Nanobody variants against an Ead/Ea22-like protein

A threonine near the target's C-terminus sits on a helix where all three of the starting nanobody's binding loops, the CDRs, meet. The target is an Ead/Ea22-like family protein from Enterobacteriaceae, and the site also takes in an earlier helical stretch and the N-terminal loop. All structures and binding outcomes here are computed predictions, not measurements.

Target sequence: MSMMDFAETKKAIDAITTDWSIRGPYHEDDGKYYALLRGEWVGGGYAGKRKALDAILEKLTSEAAQ

Starting nanobody: EVQLVESGGGVVQPGGSLRLSCAASGFISSYDNMYWYRQAAGIERELIASIILRDITLYADSVKGRFTISRDNSENTMYLQMNSLRAEDTGLYYCVKRKVYSPYPSLSNGVWGQGTLVTVSS

Modelled complex:
Amino acid sequence: MSMMDFAETKKAIDAITTDWSIRGPYHEDDGKYYALLRGEWVGGGYAGKRKALDAILEKLTSEAAQ
Amino acid sequence: EVQLVESGGGVVQPGGSLRLSCAASGFISSYDNMYWYRQAAGIERELIASIILRDITLYADSVKGRFTISRDNSENTMYLQMNSLRAEDTGLYYCVKRKVYSPYPSLSNGVWGQGTLVTVSS
């Protein structure tokens, strides 16, 4: 069975902030996607857009727990 | 360590409804991320709903429009309202608590309840 899809996770992030993006890949051989939140990098690169998106939501919930 | 106990499972006809509860043995922050997973025989646990940052909800496509997650933070209890139940909804339903959002079913991440059985049969 599927996990939460990209759209559902995007909806959850957008309910918190719209100041985010997913960038990359920057090089043909990179194969990585990069998450930006309020102008700052989240993590070091992810194998897929979905993992980069999950990292943004992870960061937002981590910030709220502090 | 907080413990989670699910209740409300049972046998129900297709099209029926059930309300599951997840009671915590101690304090749960309103910012704790809470989840419902389910597991049918022979397959891995499936994330079906989560509630984060007090009241932001996420649902798997398989349950959207039929299931509603909610919580009562004053009672340290989370709920899953299950409507329009189908045979494919049969399984063990687990509640989970994590400090940081994760959609993955890792048993080493977070506090897991023991499960409550839901059987949908005619």

Numbering runs sequentially along each chain, not by an antibody scheme. Every mutation is in the binder and is made on the running best, initially the starting design.

Trial 1 is I56V in CDR2, where Ile56 rests against the target's Ala12, Ala15 and Ile16. The variant ranks worse. It cannot be placed reliably on the target, and valine, one carbon smaller, probably covers this nonpolar patch less well.

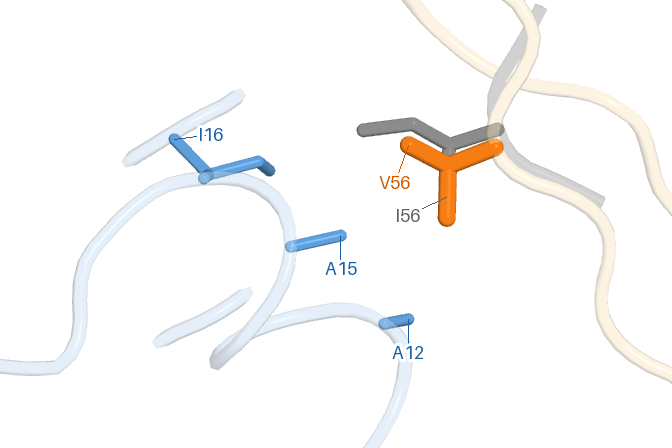
I56V beside target Ala12, Ala15 and Ile16, with the old side chain gray, the new one orange and target residues blue. Each close-up shows one of several predicted models, with close polar atoms joined by dashes; the discussion ignores those that don't recur across predictions.

Trial 2, N33S, changes a CDR1 asparagine that lies against target Thr61. The modelled interaction gets much stronger, and this becomes the running best. Ser33 only grazes Thr61, so the smaller side chain may relieve crowding or avoid burying an unpaired amide.

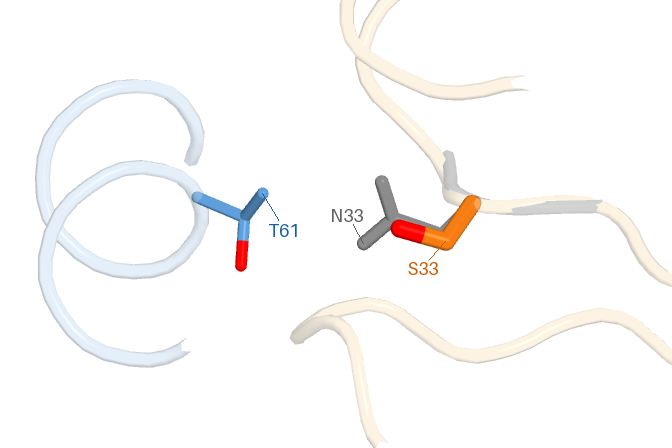
N33S beside target Thr61.

Trial 3 makes P103V in CDR3, where the proline brushes target Ser2 and Asp54. It ranks worse. Val103 finds no lasting contact, and binder Tyr104 loses its hydrogen bond to Asp54, suggesting that the rigid proline positions its neighbour.

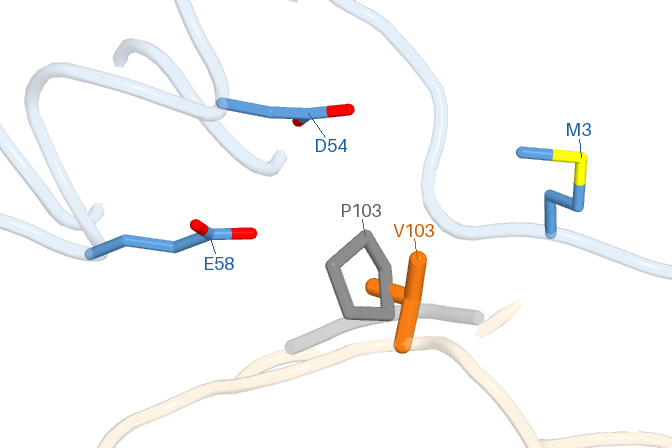
P103V near target Met3, Asp54 and Glu58.

Trial 4 is S50T/L58V, both in CDR2. Ser50 just reaches target Met4, while Leu58 nestles among target Met4, Glu8 and Ala12. The modelled interaction gets much weaker, with no dependable binding geometry. Valine may lack leucine's reach, but either mutation could be responsible.

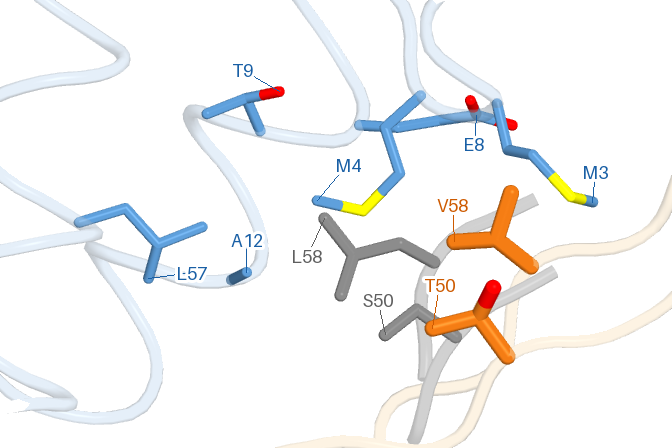
S50T/L58V among target Met3, Met4, Glu8, Thr9, Ala12 and Leu57.

Trial 5, L58N, changes only that leucine, with its contacts to target Met4, Glu8 and Ala12. The design ranks far worse, and its placement is uncertain. Asparagine is close to leucine in size, but its polar amide is likely a poor partner for methionine and alanine.

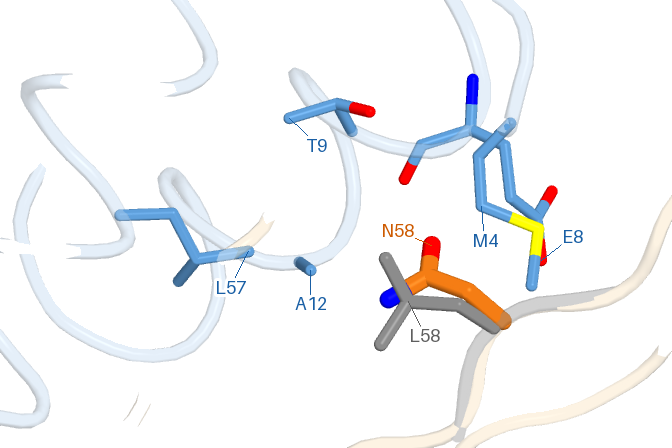
L58N laid onto the earlier design's pose, near target Met4, Glu8 and Ala12.

Trial 6 is Y59W/Y104T. In CDR2, Tyr59 hydrogen-bonds through its backbone to target Glu8, while Tyr104 in CDR3 leans on target Met3 and hydrogen-bonds to Asp54. A much weaker modelled interaction results, without a clear pose. Tryptophan could keep a backbone bond, which makes Y104T the likelier cause, though the pair cannot establish that.

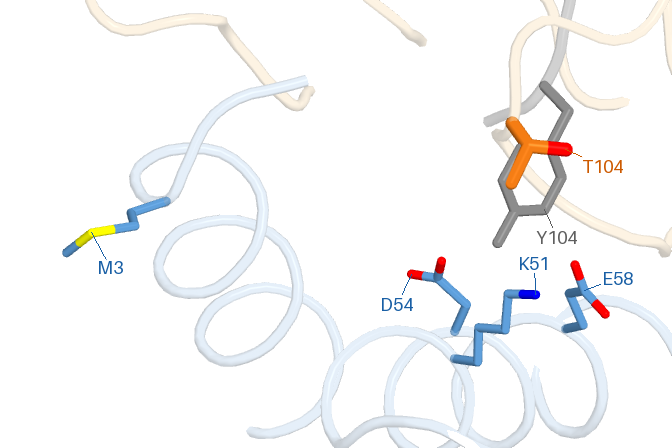
Y104T near target Met3, Lys51, Asp54 and Glu58.

Trial 7, S50Y, replaces the serine that skims target Met4. This ranks far worse. No reliable complex emerges, perhaps because there is too little room for an aromatic ring.

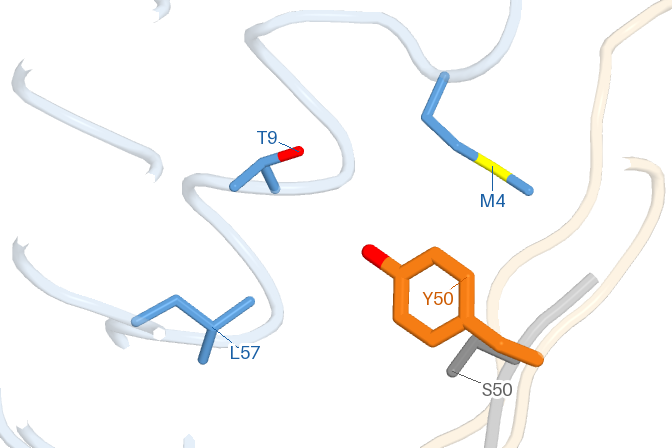
S50Y near target Met4, Thr9 and Leu57.

Trial 8 is Y104A, at the tyrosine that contacts target Met3 and Asp54. The modelled interaction weakens sharply, and the pose is unresolved. Alanine offers neither a ring for the methionine nor a hydroxyl for the carboxylate, and either loss may matter.

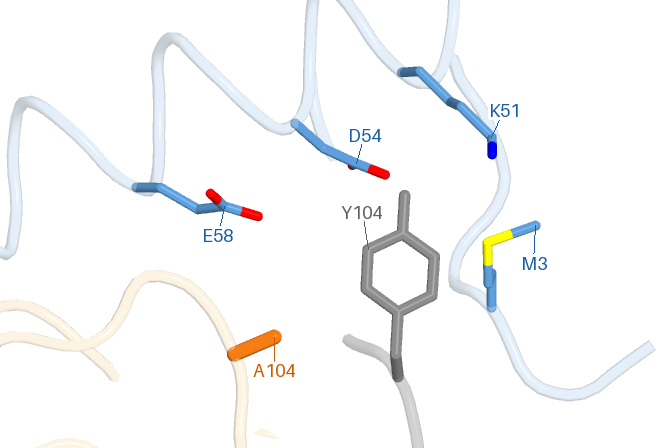
Y104A laid onto the earlier design's pose, near target Met3 and Asp54.

Trial 9, P105S, alters a CDR3 proline with no consistent target contact. The variant ranks worse. Ser105 lightly touches target Met1, which does not explain the decline, although a looser loop might.

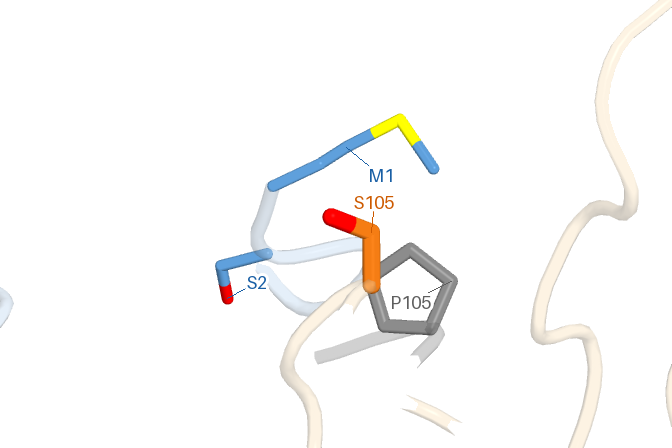
P105S near target Met1 and Ser2.

Trial 10 makes L53I in CDR2, where the leucine spans target Ile16 and Thr61. The modelled interaction gets stronger, and the mutation joins N33S in the running best. Ile53 keeps both contacts and adds target Ala64, so branching nearer the backbone seems to fit this surface better.

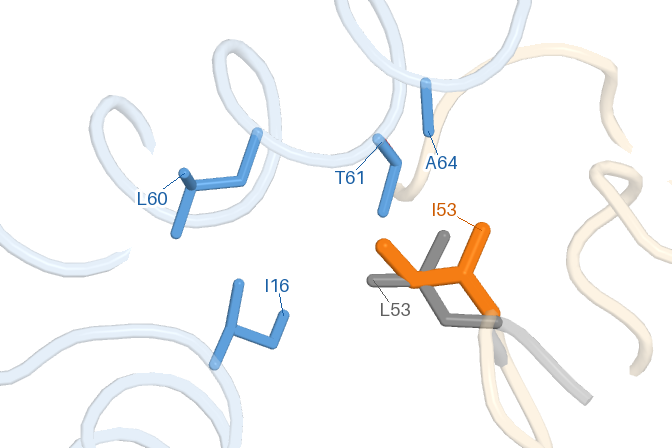
L53I among target Ile16, Leu60, Thr61 and Ala64.

Trial 11 is V100L in CDR3, where the valine sits against target Glu58 and Ser62. It ranks far worse and yields no trustworthy pose. Those target residues lie one helical turn apart, and leucine may be too long to settle against them.

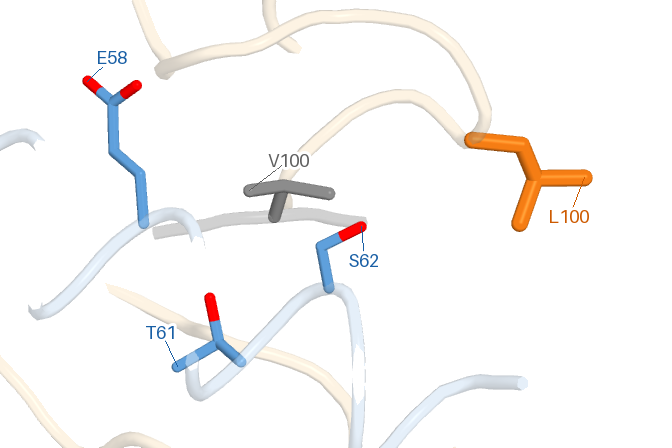
V100L laid onto the earlier design's pose, near target Glu58, Thr61 and Ser62.

Trial 12 is Y31N/P105S. Tyr31 in CDR1 covers target Ala64 and Ala65, and Pro105 by now grazes target Met1. The pair ranks better, and both are carried forward. Asn31 stays against Ala64 and hydrogen-bonds to its backbone, while Ser105 brushes target Met3. The new bond is a plausible reason, since helix ends expose unpaired backbone groups and P105S alone ranked worse earlier, but Y31N is not tested by itself.

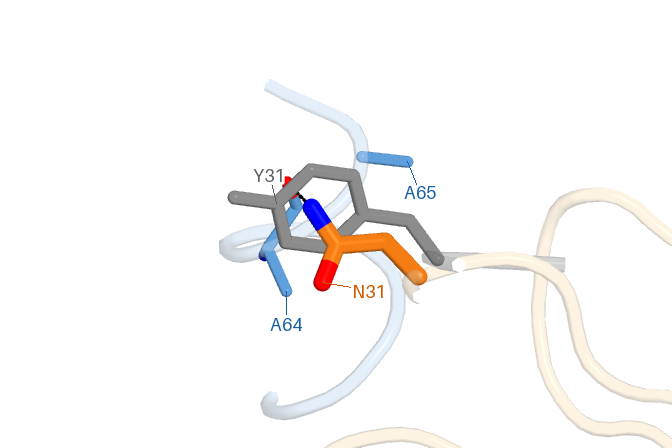
Y31N beside target Ala64 and Ala65.

Trial 13 applies V100L to the new running best, whose valine still meets target Glu58 and Ser62. The modelled interaction gets much weaker. Leu100 touches the same residues, so the contacts give no explanation, though accommodating its bulk may strain the loop.

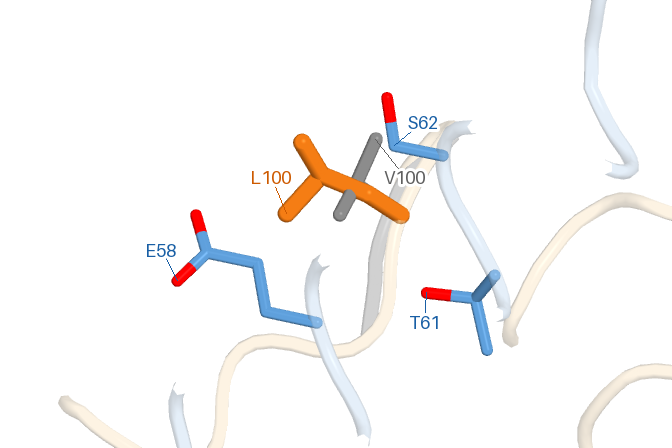
V100L beside target Glu58, Thr61 and Ser62.

Trial 14, S33N/S105P, restores two starting residues in place of serines that lightly touch target Thr61 and Met3, respectively. The design ranks worse. Asn33 presses on Thr61 again, Pro105 has no stable contact, and binder Pro103 stops packing against target Asp54. Trial 2 points to position 33, but the two effects are not separated here.

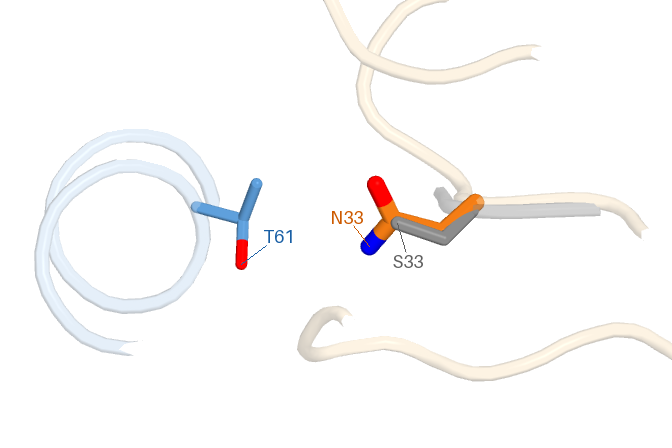
S33N beside target Thr61.

Trial 15 is I56A, at the isoleucine lying across target Ala12, Ala15 and Ile16. The result is a much weaker modelled interaction. Ala56 reaches only Ala12. Binder Leu58 gains packing with target Thr9 and Leu57, as does binder Tyr104 with target Asp54, but this apparently cannot replace the lost hydrophobic cover.

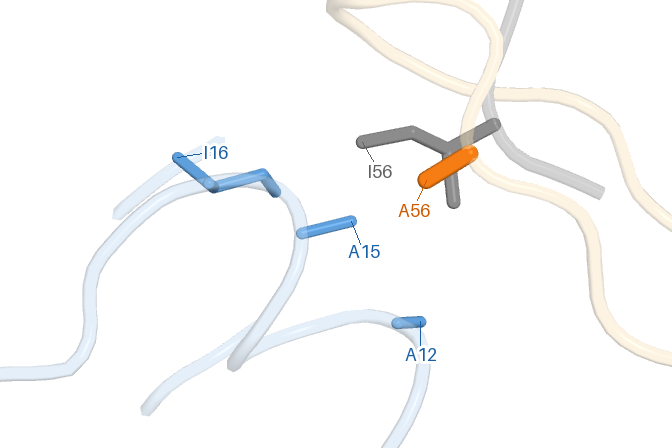
I56A beside target Ala12, Ala15 and Ile16.

Trial 16, Y101D, changes a CDR3 tyrosine that lies against target Leu57 and Thr61 and hydrogen-bonds to the latter through its backbone. It ranks far worse, with no settled pose. Aspartate removes the ring and would put a charge beside a leucine, both probably costly.

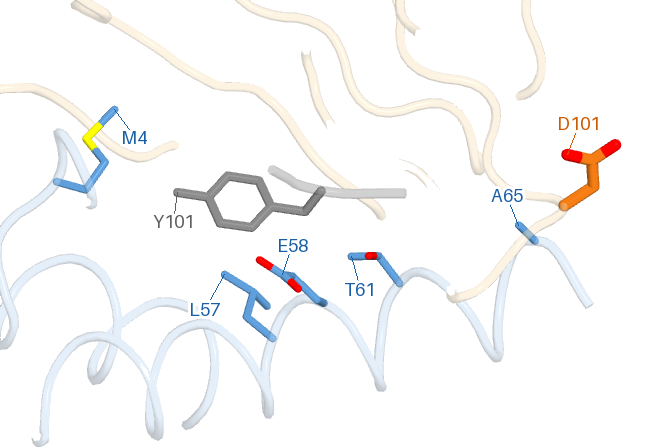
Y101D laid onto the earlier design's pose, near target Leu57, Glu58 and Thr61.

Trial 17 is S102N/S108G in CDR3. Ser102 skims target Glu58, and Ser108 has no regular partner on the target. The modelled interaction gets weaker. Neither new residue holds a contact, so the cause is unclear and may lie in loop shape or flexibility.

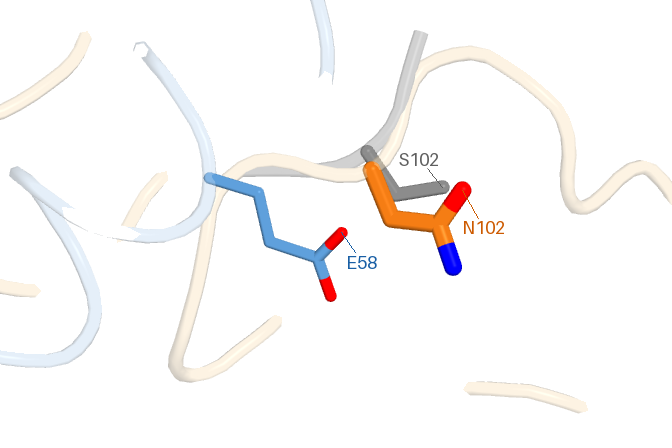
S102N near target Glu58.

Trial 18 makes Y101N, at the ring resting on target Leu57 and Thr61. The variant ranks far worse and cannot be positioned with confidence. Because asparagine is neutral, loss of the ring explains both substitutions here better than charge does.

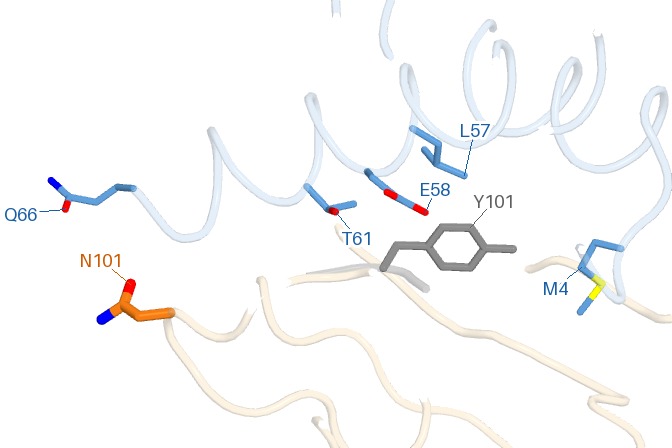
Y101N laid onto the earlier design's pose, near target Leu57, Glu58 and Thr61.

Trial 19, V100H, replaces the valine facing target Glu58 and Ser62. The modelled interaction weakens greatly. His100 keeps both contacts and adds target Thr61, a reminder that touching more need not mean fitting better. Like leucine, histidine is probably too large here.

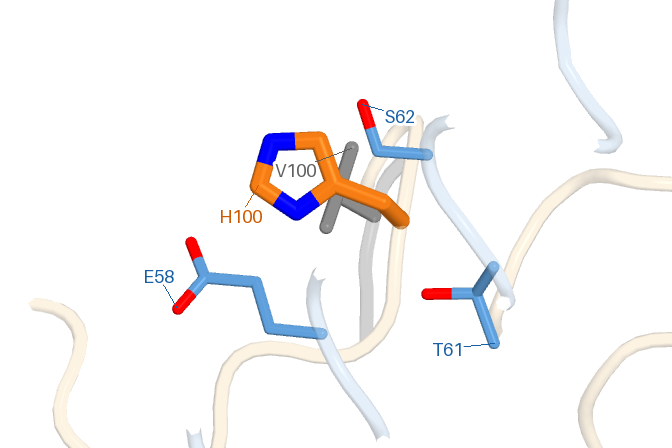
V100H beside target Glu58, Thr61 and Ser62.

The best design overall is that of trial 12, carrying Y31N/N33S/L53I/P105S. It ranks far better than the start, and its interface is predicted with confidence.

Its sequence: EVQLVESGGGVVQPGGSLRLSCAASGFISSNDSMYWYRQAAGIERELIASIIIRDITLYADSVKGRFTISRDNSENTMYLQMNSLRAEDTGLYYCVKRKVYSPYSSLSNGVWGQGTLVTVSS

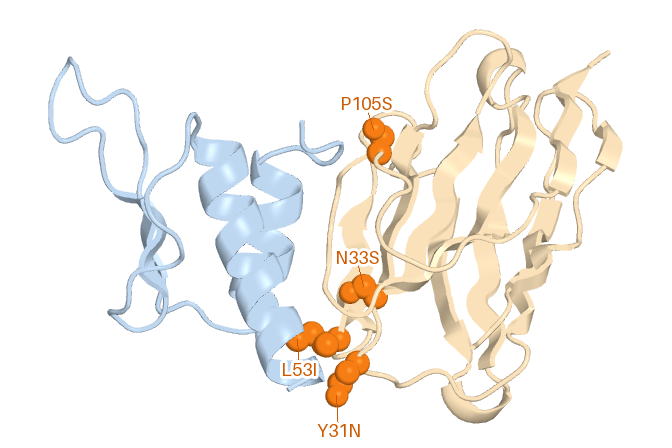
The whole final complex, with the target pale blue, the binder pale orange and side chains that differ from the start as orange spheres.

Against this target, the predictions favor closely fitted hydrophobic side chains in CDR2: Ile53 across target Ile16, Thr61 and Ala64, Ile56 over target Ala12, Ala15 and Ile16, and Leu58 beside target Met4. In CDR3 they favor a compact Val100, the ring of Tyr101 on target Leu57 and Thr61, and Tyr104 hydrogen-bonded to target Asp54, probably with support from Pro103. In CDR1 they prefer a small serine at 33, while Asn31, bonded to the target's backbone, is favored as a pair with Ser105. Binder Lys64 forms a salt bridge with target Glu8, though no trial tests its worth.

The predictions argue against shortening the binder's side chains at 56 and 58, making 58 polar, adding bulk at 33, 50 or 100, and trading the tyrosines at 101 and 104 for small residues.